The target is a bacterial Activator of Hsp90 ATPase homologue 1/2-like C-terminal domain-containing protein: MSSTSTSLSTFSSDRVYPVSPAELFSAFSQADRKRRWFVEGEGWQIDEFVVDFRPGGSERSSFRFEGGASFSNDTTYLDIVPDRRIVFAYAMATEGKPFSASLATIEFVPEGEGTRLVYSEQAAYLDSDNADAQTADRKAGWAELLEALARHLDETAG

The starting binder is an antibody Fv: VH: EVQLVESGGGLVQPGGSLKLSCAASGFTFSYYIMNWVRQAPGKGLEWVARIYSEDFNYDTYYADSVKDRFTISRDDSKNTAYLQMNNLKTEDTAVYYCARIPFGYFPIKAYWGQGTLVTVSS VL: QTVVTQEPSLTVSPGGTVTLTCGSSTGAITTSNLVNWVQQKPGQAPRGLIGSMNNKLSGTPARFSGSLLGGKAALTLSGVQPEDEAEYYCLLQLKDYNVFGGGTKLTVL

Folding the sequences together gives this model.
């Protein structure tokens, strides 16, 4: 019988992108765009990516890195204010076994001629008693995704 | 490309001190937990220390075998982790690796340096 | 202090299946414990294989899998290749420290 211990965490990150709020928002709202920066990358295999981007809609992704373990990310969109805010809940699993559940908020704040993206997350790490290390890894992983977003925006701007 | 490059190894007498460096490139160093791991000649791997990022107040943890003698630190502006080793003993002779080791389930990548040799001998 | 125990050596024929185990002196390993597997070939730096129980890391062949087995972490190689001859370490990651097992030397004959 697995432990039922749960570790809780909160973190936030922000990053300025040299695009308008509408342009930045469209990288999340358009499934073809999100696929390119969120799941695609050298060494990543995408087994599934299906998005219904609306309040109450869902997003399902499954992926693996260089033949590694399968991960899934199941998202429910809770609130969407075009060009301004996305609130969603997501759960991650590996090989079908859930290991975390999160509430996430993305805000798109005009800043100069660009946009500050503010990402905030509250997470429960299932069957774990070390939230600090889990949070550090999660924040680093999101930072890599936000760097991939920056590259995507550069490629499409050019 | 991600690289971790250790330096600062060498020959030192028992009771001496040495400071190792681990220069990181190819990733945003300041976001990651960093580790030192050592391997004595002909022996297995032994974890030495880890240091958290600034968001976790640079918290540090040590193996009992090195506690109070070794200090792990980092300078995020230089993308470098350090290991200050004091009061060295012959059993500290080892190749010292720095590593970025995934802690949780989130799919981040692991990286290891090639190591730097520390020899503690009279 | 937690001690992590692995088989000192195992032998397997090419194409065979072998399971390496990793046990903790402080109790059964469960999904609450974060266990990594690391491979080291002679003369080389260590390489991460399994990140957290069953999360294969960069470049890990499909024949490697991580699991739980009878209160121990397990690394199973199915269809072993000659290049799998190496030393395999499990790493138990705890809140206040990490600890490696003694390593399993896998011989492919």
């Amino acid at each position: 019988m697995s432990s039922t211990s749960t570790s809780l965490s909160t973190f936030s990150s922000d990053r300025v992108y040299p695009v308008s709020p509408a342009e930045l928002f469209s990288a999340f709202s358009q499934a073809d765009r999100k696929r390119r920066w969120f799941v695609e990358g050298e060494g990543w295999q995408i087994d599934e990516f299906v998005v219904d981007f609306r309040p109450g809609g869902s997003e399902r992704s499954s992926f693996r890195f260089e033949g590694g373990a399968s991960f899934s990310n199941d998202t429910t969109y809770l609130d969407i204010v075009p060009d301004r805010r996305i609130v969603f809940a997501y759960a991650m699993a590996t090989e079908g076994k859930p290991f975390s559940a999160s509430l996430a908020t993305i805000e798109f704040v005009p800043e100069g001629e660009g946009t500050r993206l503010v990402y905030s997350e509250q997470a429960a790490y299932l069957d774990s008693d070390n939230a600090d290390a889990q949070t550090a890894d999660r924040k680093a992983g999101w930072a890599e995704l936000l760097e991939a977003l920056a590259r995507h925006l550069d490629e499409t701007a050019g | 490309e991600v690289q971790l490059v250790e330096s600062g190894g060498g020959l030192v007498q028992p009771g001496g001190s040495l400071k190792l460096s681990c220069a990181a490139s190819g990733f945003t160093f300041s976001y990651y937990i960093m580790n030192w791991v050592r391997q004595a000649p002909g022996k297995g791997l032994e974890w030495v220390a880890r240091i958290y990022s600034e968001d976790f107040n640079y918290d540090t943890y040590y193996a009992d075998s090195v506690k109070d003698r070794f200090t792990i630190s980092r300078d995020d502006s230089k993308n470098t982790a350090y290991l200050q080793m004091n009061n060295l003993k012959t059993e500290d002779t080892a190749v010292y690796y720095c590593a970025r080791i995934p802690f949780g389930y989130f799919p981040i990548k692991a990286y290891w340096g090639q190591g730097t040799l520390v020899t503690v001998s009279s | 202090q937690t001690v992590v125990t692995q088989e000192p050596s195992l032998t397997v024929s090419p194409g065979g299946t072998v399971t390496l185990t990793c046990g903790s002196s402080t109790g059964a390993i469960t999904t609450s414990n974060l266990v990594n597997w690391v491979q080291q070939k002679p003369g080389q730096a260590p390489r991460g294989l399994i990140g957290s129980m069953n999360n294969k890391l960069s470049g890990t062949p499909a024949r490697f899998s991580g699991s739980l087995l009878g209160g121990k972490a397990a690394l199973t190689l199915s269809g072993v290749q000659p290049e799998d001859e190496a030393e395999y370490y499990c790493l138990l990651q705890l809140k206040d420290y990490n600890v490696f097992g003694g390593g399993t030397k896998l011989t492919v004959l």

The site centers on helical target residues from D132 to E144, where small alanines and a glycine lie among charged side chains. Strands contribute the aromatic W44, F65, F71 and F99, and loops contribute E66 to A69 and D127 to N130. Antibody residues are labeled heavy or light and numbered sequentially along each chain; unlabeled residues belong to the target. All structures and binding changes described here are computed predictions, not experimental observations. Each variant is compared with its parent sequence, the best design up to that point.

The first variant is heavy P102K/light N54Y. Heavy P102, in CDR-H3, only grazes D137, and light N54, in CDR-L2, grazes A69, T94 and E95. Predicted affinity is about the same. The lysine stays peripheral, while the tyrosine rests against K97. Light N55 gains a hydrogen bond to T94, but light K95 leaves N130, so gains and losses may cancel.

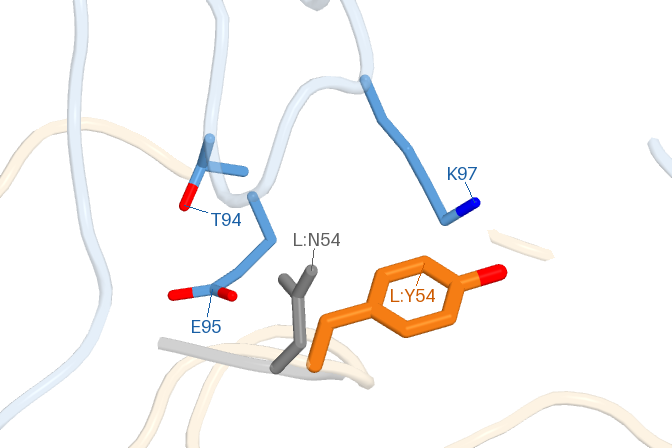
Light N54Y near T94, E95 and K97, with the old side chain gray, the new one orange and target residues blue. Each close-up shows one of several predicted models, with close polar atoms joined by dashes; only those that persist from model to model count as bonds in the text.

Light S32V replaces a CDR-L1 serine that hydrogen-bonds to the D127 backbone. The variant ranks level with the parent sequence. Valine cannot make that bond but packs against D127, which, together with several shifted contacts elsewhere, may compensate.

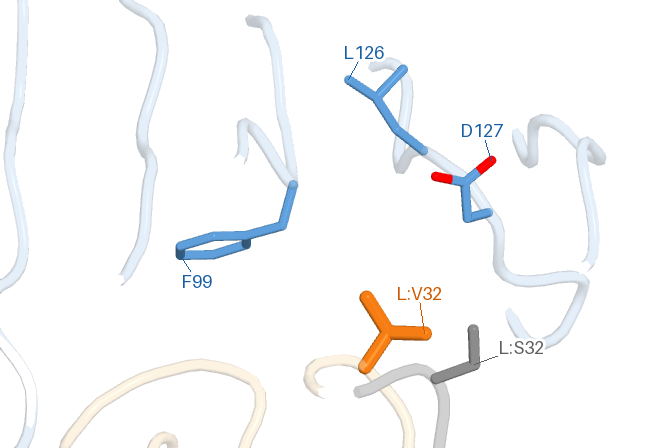
Light S32V near F99, L126 and D127, with the old binder superimposed on the new pose.

Light T31H/S32Y changes the same serine and a neighbor that brushes K97. No real change in binding is expected. The histidine lies against K97, and the tyrosine contacts F99, L126 and D127 while hydrogen-bonding to the P98 backbone. The contacts do not explain why this larger footprint brings no benefit.

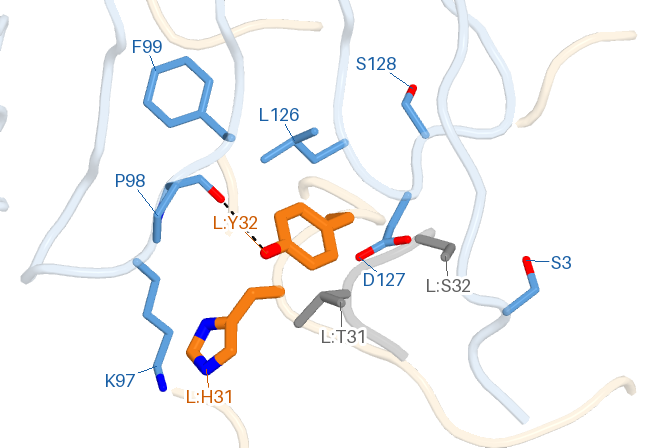
Light T31H/S32Y with nearby target residues, including K97, P98, F99 and D127.

In heavy D55R/F103M, the original CDR-H2 aspartate forms a salt bridge with K139, and the CDR-H3 phenylalanine touches N130 and A133. The pair is predicted to weaken binding. Arginine reaches T135 and the T10 backbone but gives up the salt bridge, a plausible cause of the decline. Methionine keeps A133 and a backbone hydrogen bond to D137 but loses N130, and light S32 releases D127.

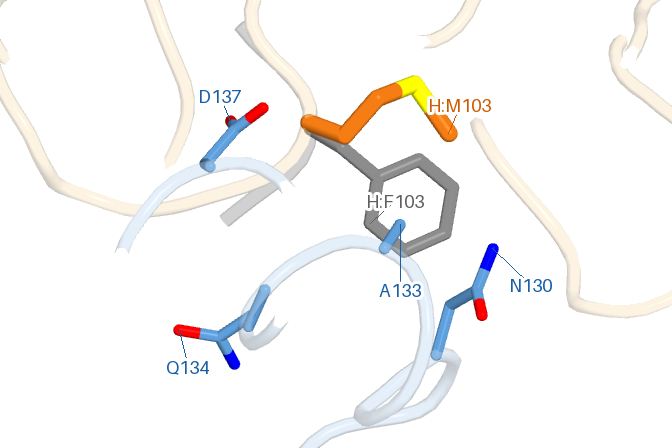
Heavy F103M beside N130, A133, Q134 and D137.

Heavy D55W/F56Y alters the same aspartate along with a phenylalanine that covers D132, T135 and A136. Predicted affinity decreases. Tryptophan lies against F11 and K139, while tyrosine bonds to the D132 backbone and loses A136. Both replacements of heavy D55 accompany a decline, suggesting that its negative charge matters, although neither is tested alone.

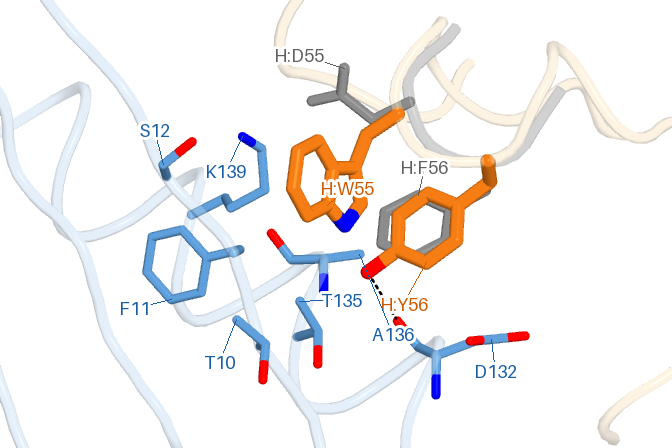
Heavy D55W/F56Y with target residues including F11, D132, T135, A136 and K139.

Heavy Y31V/I108P changes a CDR-H1 tyrosine resting on A140 and A143 and a CDR-H3 isoleucine with no stable target contact. This variant is predicted to bind better and becomes the parent sequence. Valine retains A140, and proline meets W44 and F65. Proline rings pack well against aromatic faces and restrict loop motion, which may explain the gain, but the two mutations cannot be separated.

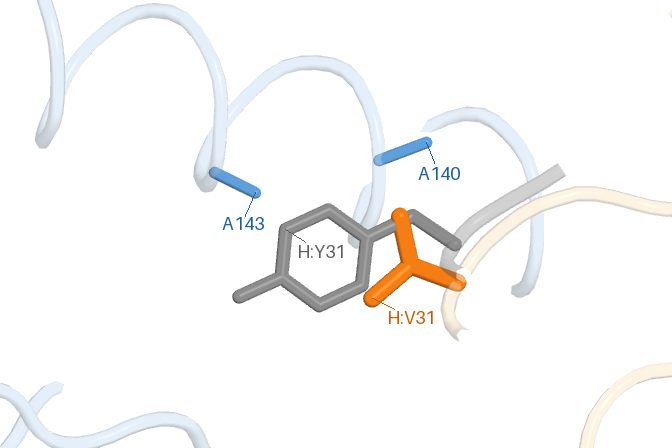
Heavy Y31V next to A140 and A143.

Next comes heavy F103A/P107I, within CDR-H3. The phenylalanine now touches N130, A133 and Q134, with its backbone bonded to D137, and the proline touches E144. Predicted affinity increases, and both mutations are carried forward. Alanine keeps only A133, while isoleucine covers D137, A140 and G141. Heavy F106 also exchanges W44 and F63 for R138 and G141, suggesting that the pair reseats the loop against the helix.

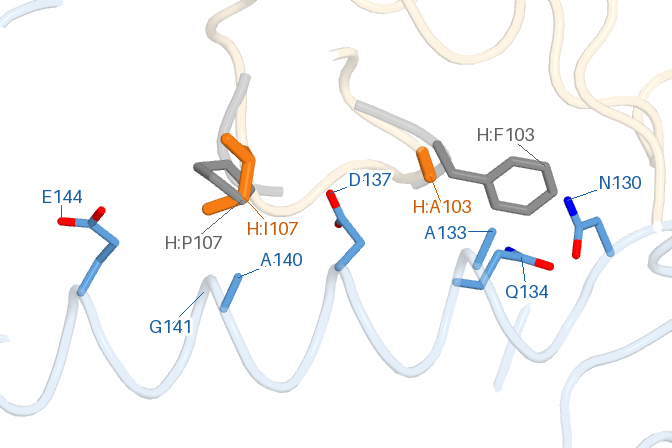
Heavy F103A/P107I with target residues including A133, D137, A140, G141 and E144.

Light S32G/N54W replaces the serine bonded to D127 and an asparagine that now contacts A69 and hydrogen-bonds to T94. The ranking hardly moves. Glycine only skims D127 to D129, tryptophan leans on A69 and T94, and heavy I107 loses A140. Neither original hydrogen bond appears essential.

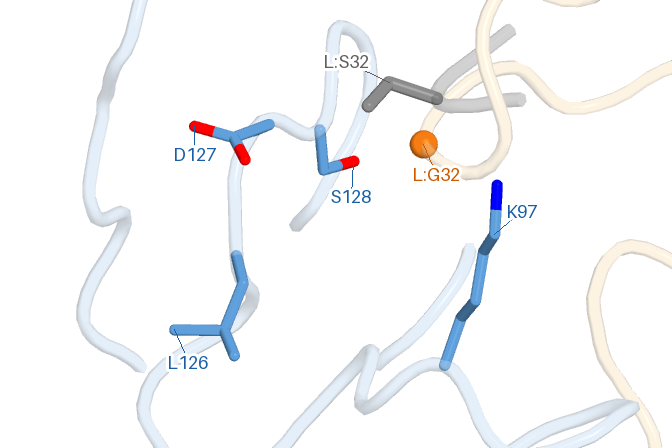
Light S32G near K97, L126, D127 and S128.

Light K56L changes a CDR-L2 lysine that lies against G68. It is expected neither to help nor to hurt. Leucine makes the same contact, so the positive charge probably contributes little.

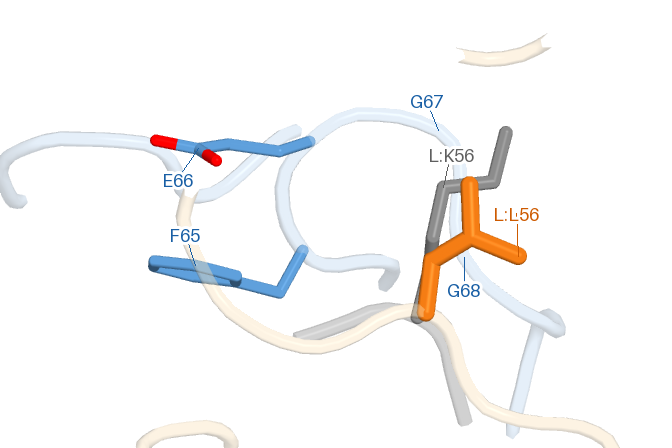
Light K56L beside F65, E66, G67 and G68.

Heavy Y105H/light K56Y varies that lysine together with a CDR-H3 tyrosine set among F71, T94 and F99. Predicted binding is essentially unchanged. Histidine keeps both aromatic partners, which may be what this position chiefly needs. The new tyrosine spreads over E66 to G68, and light N54 gains a backbone bond to A69, without net advantage.

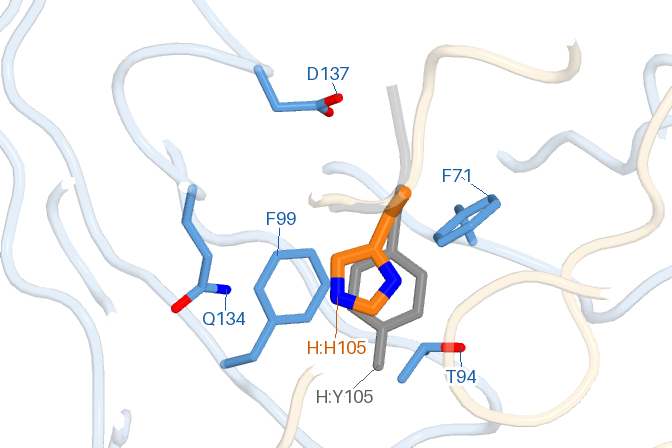
Heavy Y105H among F71, T94, F99, Q134 and D137.

Heavy G104S/I107Y enlarges a glycine whose backbone bonds to D137 and the isoleucine covering D137, A140 and G141. The variant ranks worse. Serine adds a hydrogen bond to D137, but tyrosine contacts E144 in place of the isoleucine's three partners. Added bulk at either position may fit poorly so close to the helix.

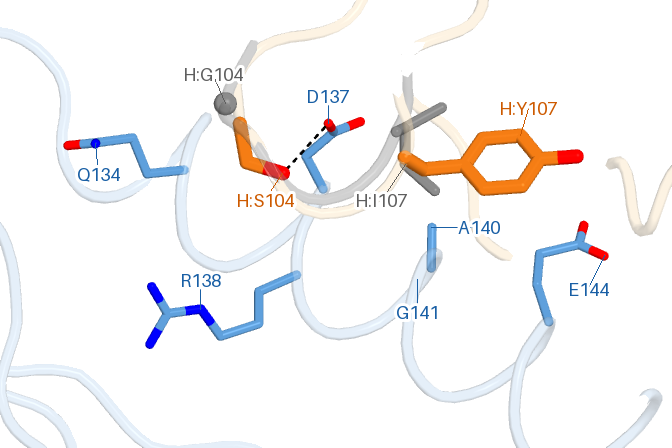
Heavy G104S/I107Y along Q134, D137, R138, A140, G141 and E144.

Heavy A103Q/light N55T replaces the alanine on A133 and a CDR-L2 asparagine that has no persistent contact in this parent sequence. The combination is expected to hurt. Glutamine still reaches only A133, and threonine scarcely meets F71. Contacts elsewhere with Q134 and G68 disappear, and heavy I107 trades packing against D137 for a backbone bond, perhaps because the larger residue shifts the fit.

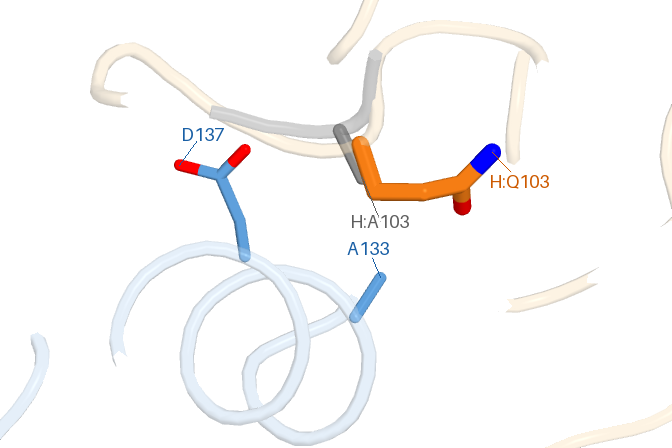
Heavy A103Q beside A133 and D137.

Light S32H returns to the serine bonded to the D127 backbone. Predicted affinity holds steady. Histidine rests against D127 and bonds to the L126 backbone instead. Taken with the valine, tyrosine and glycine variants, this points to a permissive position.

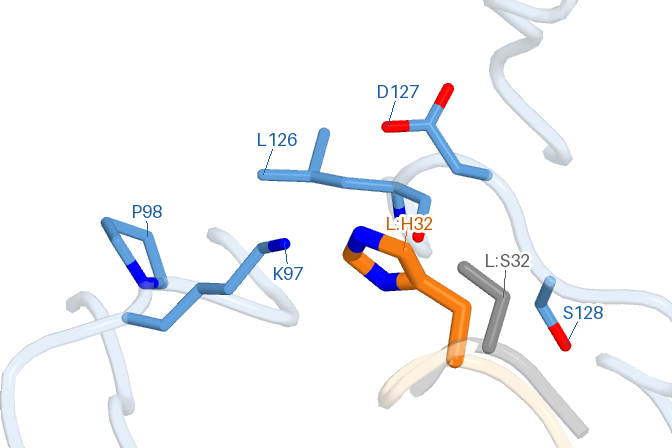
Light S32H near K97, P98, L126, D127 and S128.

Heavy R50Y/A103R changes a CDR-H2 arginine that just reaches N130 and, again, the alanine on A133. This variant is predicted to bind worse. Tyrosine finds no stable partner, and the new arginine touches only A133. Heavy I33 loses A133, light N33 loses its bond to D129, and light L34 leaves Q134. As with glutamine, crowding at heavy position 103 is plausible, though the second mutation may contribute.

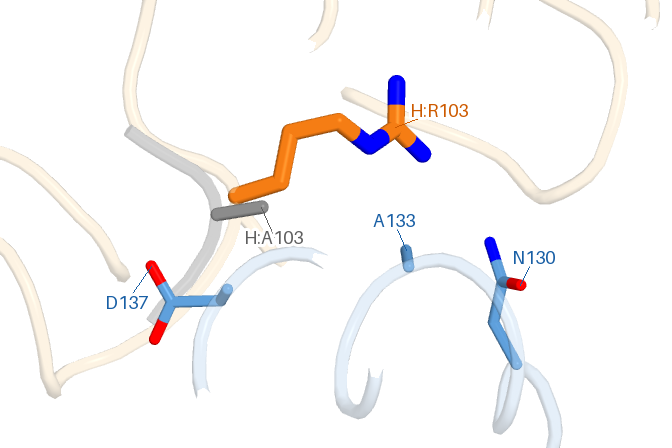
Heavy A103R beside N130, A133 and D137.

Heavy F106W enlarges a CDR-H3 residue that contacts M92, R138, G141 and W142 and bonds through its backbone to D137. It ranks about equal to the parent sequence. Tryptophan keeps these interactions and adds packing with D137 and L145, so extra nonpolar surface seems to be worth little here.

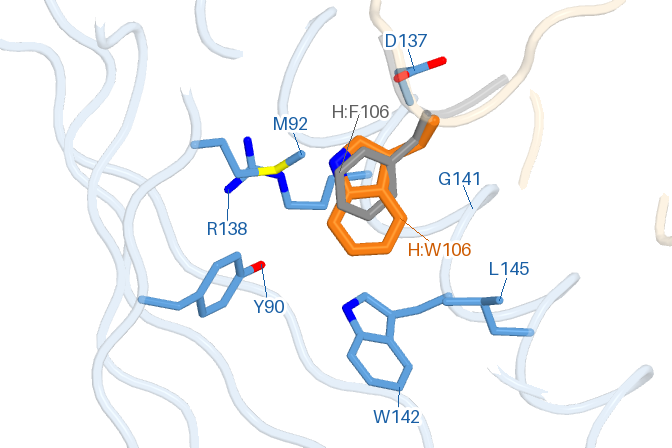
Heavy F106W among Y90, M92, D137, R138, G141, W142 and L145.

Heavy F106D replaces the same ring, with its contacts to M92, R138, G141 and W142, by a short acid. The mutation is predicted to strengthen binding and is kept. Aspartate forms a salt bridge with R138, hydrogen-bonds to its backbone and retains the backbone bond to D137. These polar interactions apparently outweigh both the lost nonpolar packing and the nearby negative charge of D137.

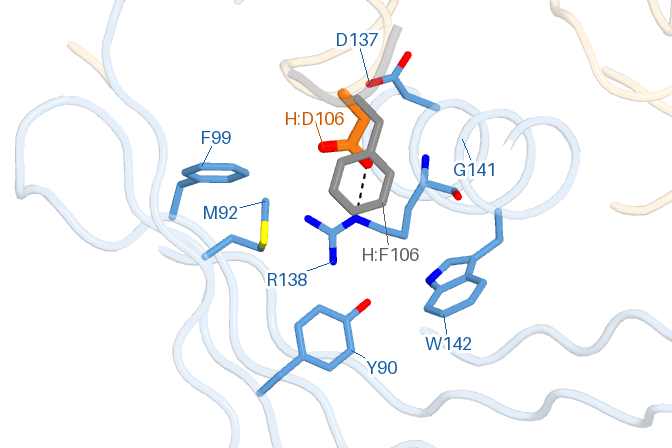
Heavy F106D among Y90, M92, F99, D137, R138, G141 and W142.

The best design overall carries heavy Y31V/F103A/F106D/P107I/I108P with an unchanged light chain. It ranks far better than the starting binder, and its interface is predicted with confidence.

Its sequence is: VH: EVQLVESGGGLVQPGGSLKLSCAASGFTFSVYIMNWVRQAPGKGLEWVARIYSEDFNYDTYYADSVKDRFTISRDDSKNTAYLQMNNLKTEDTAVYYCARIPAGYDIPKAYWGQGTLVTVSS VL: QTVVTQEPSLTVSPGGTVTLTCGSSTGAITTSNLVNWVQQKPGQAPRGLIGSMNNKLSGTPARFSGSLLGGKAALTLSGVQPEDEAEYYCLLQLKDYNVFGGGTKLTVL

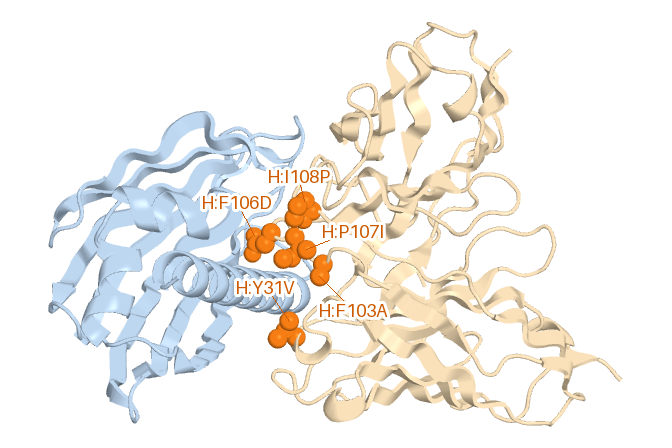
The final complex, with the target pale blue, the binder pale orange and side chains that differ from the start as orange spheres.

Against this target, the predictions favor a CDR-H3 that fits closely along the helix: a small alanine at heavy 103 against A133, an aspartate at heavy 106 paired with R138, and an aliphatic isoleucine at heavy 107 over G141. Rings suit the aromatic strand residues, with proline at heavy 108 against W44 and F65, and tyrosine or histidine at heavy 105 against F71 and F99. Elsewhere, the favored design keeps an acid at heavy 55 for K139 and covers the helical alanines with heavy V31, Y32, I33, Y52 and F56. Of the retained mutations, only heavy F106D is tested alone; the others are supported as pairs.

The predictions argue against removing the charge at heavy 55, placing long side chains at heavy 103, or enlarging heavy 104 and 107 together. Light positions 31, 32, 54 and 56 tolerate substitution, but added contacts there bring no predicted gain. Matching the helix in shape and charge appears to matter more than simply touching more of the target.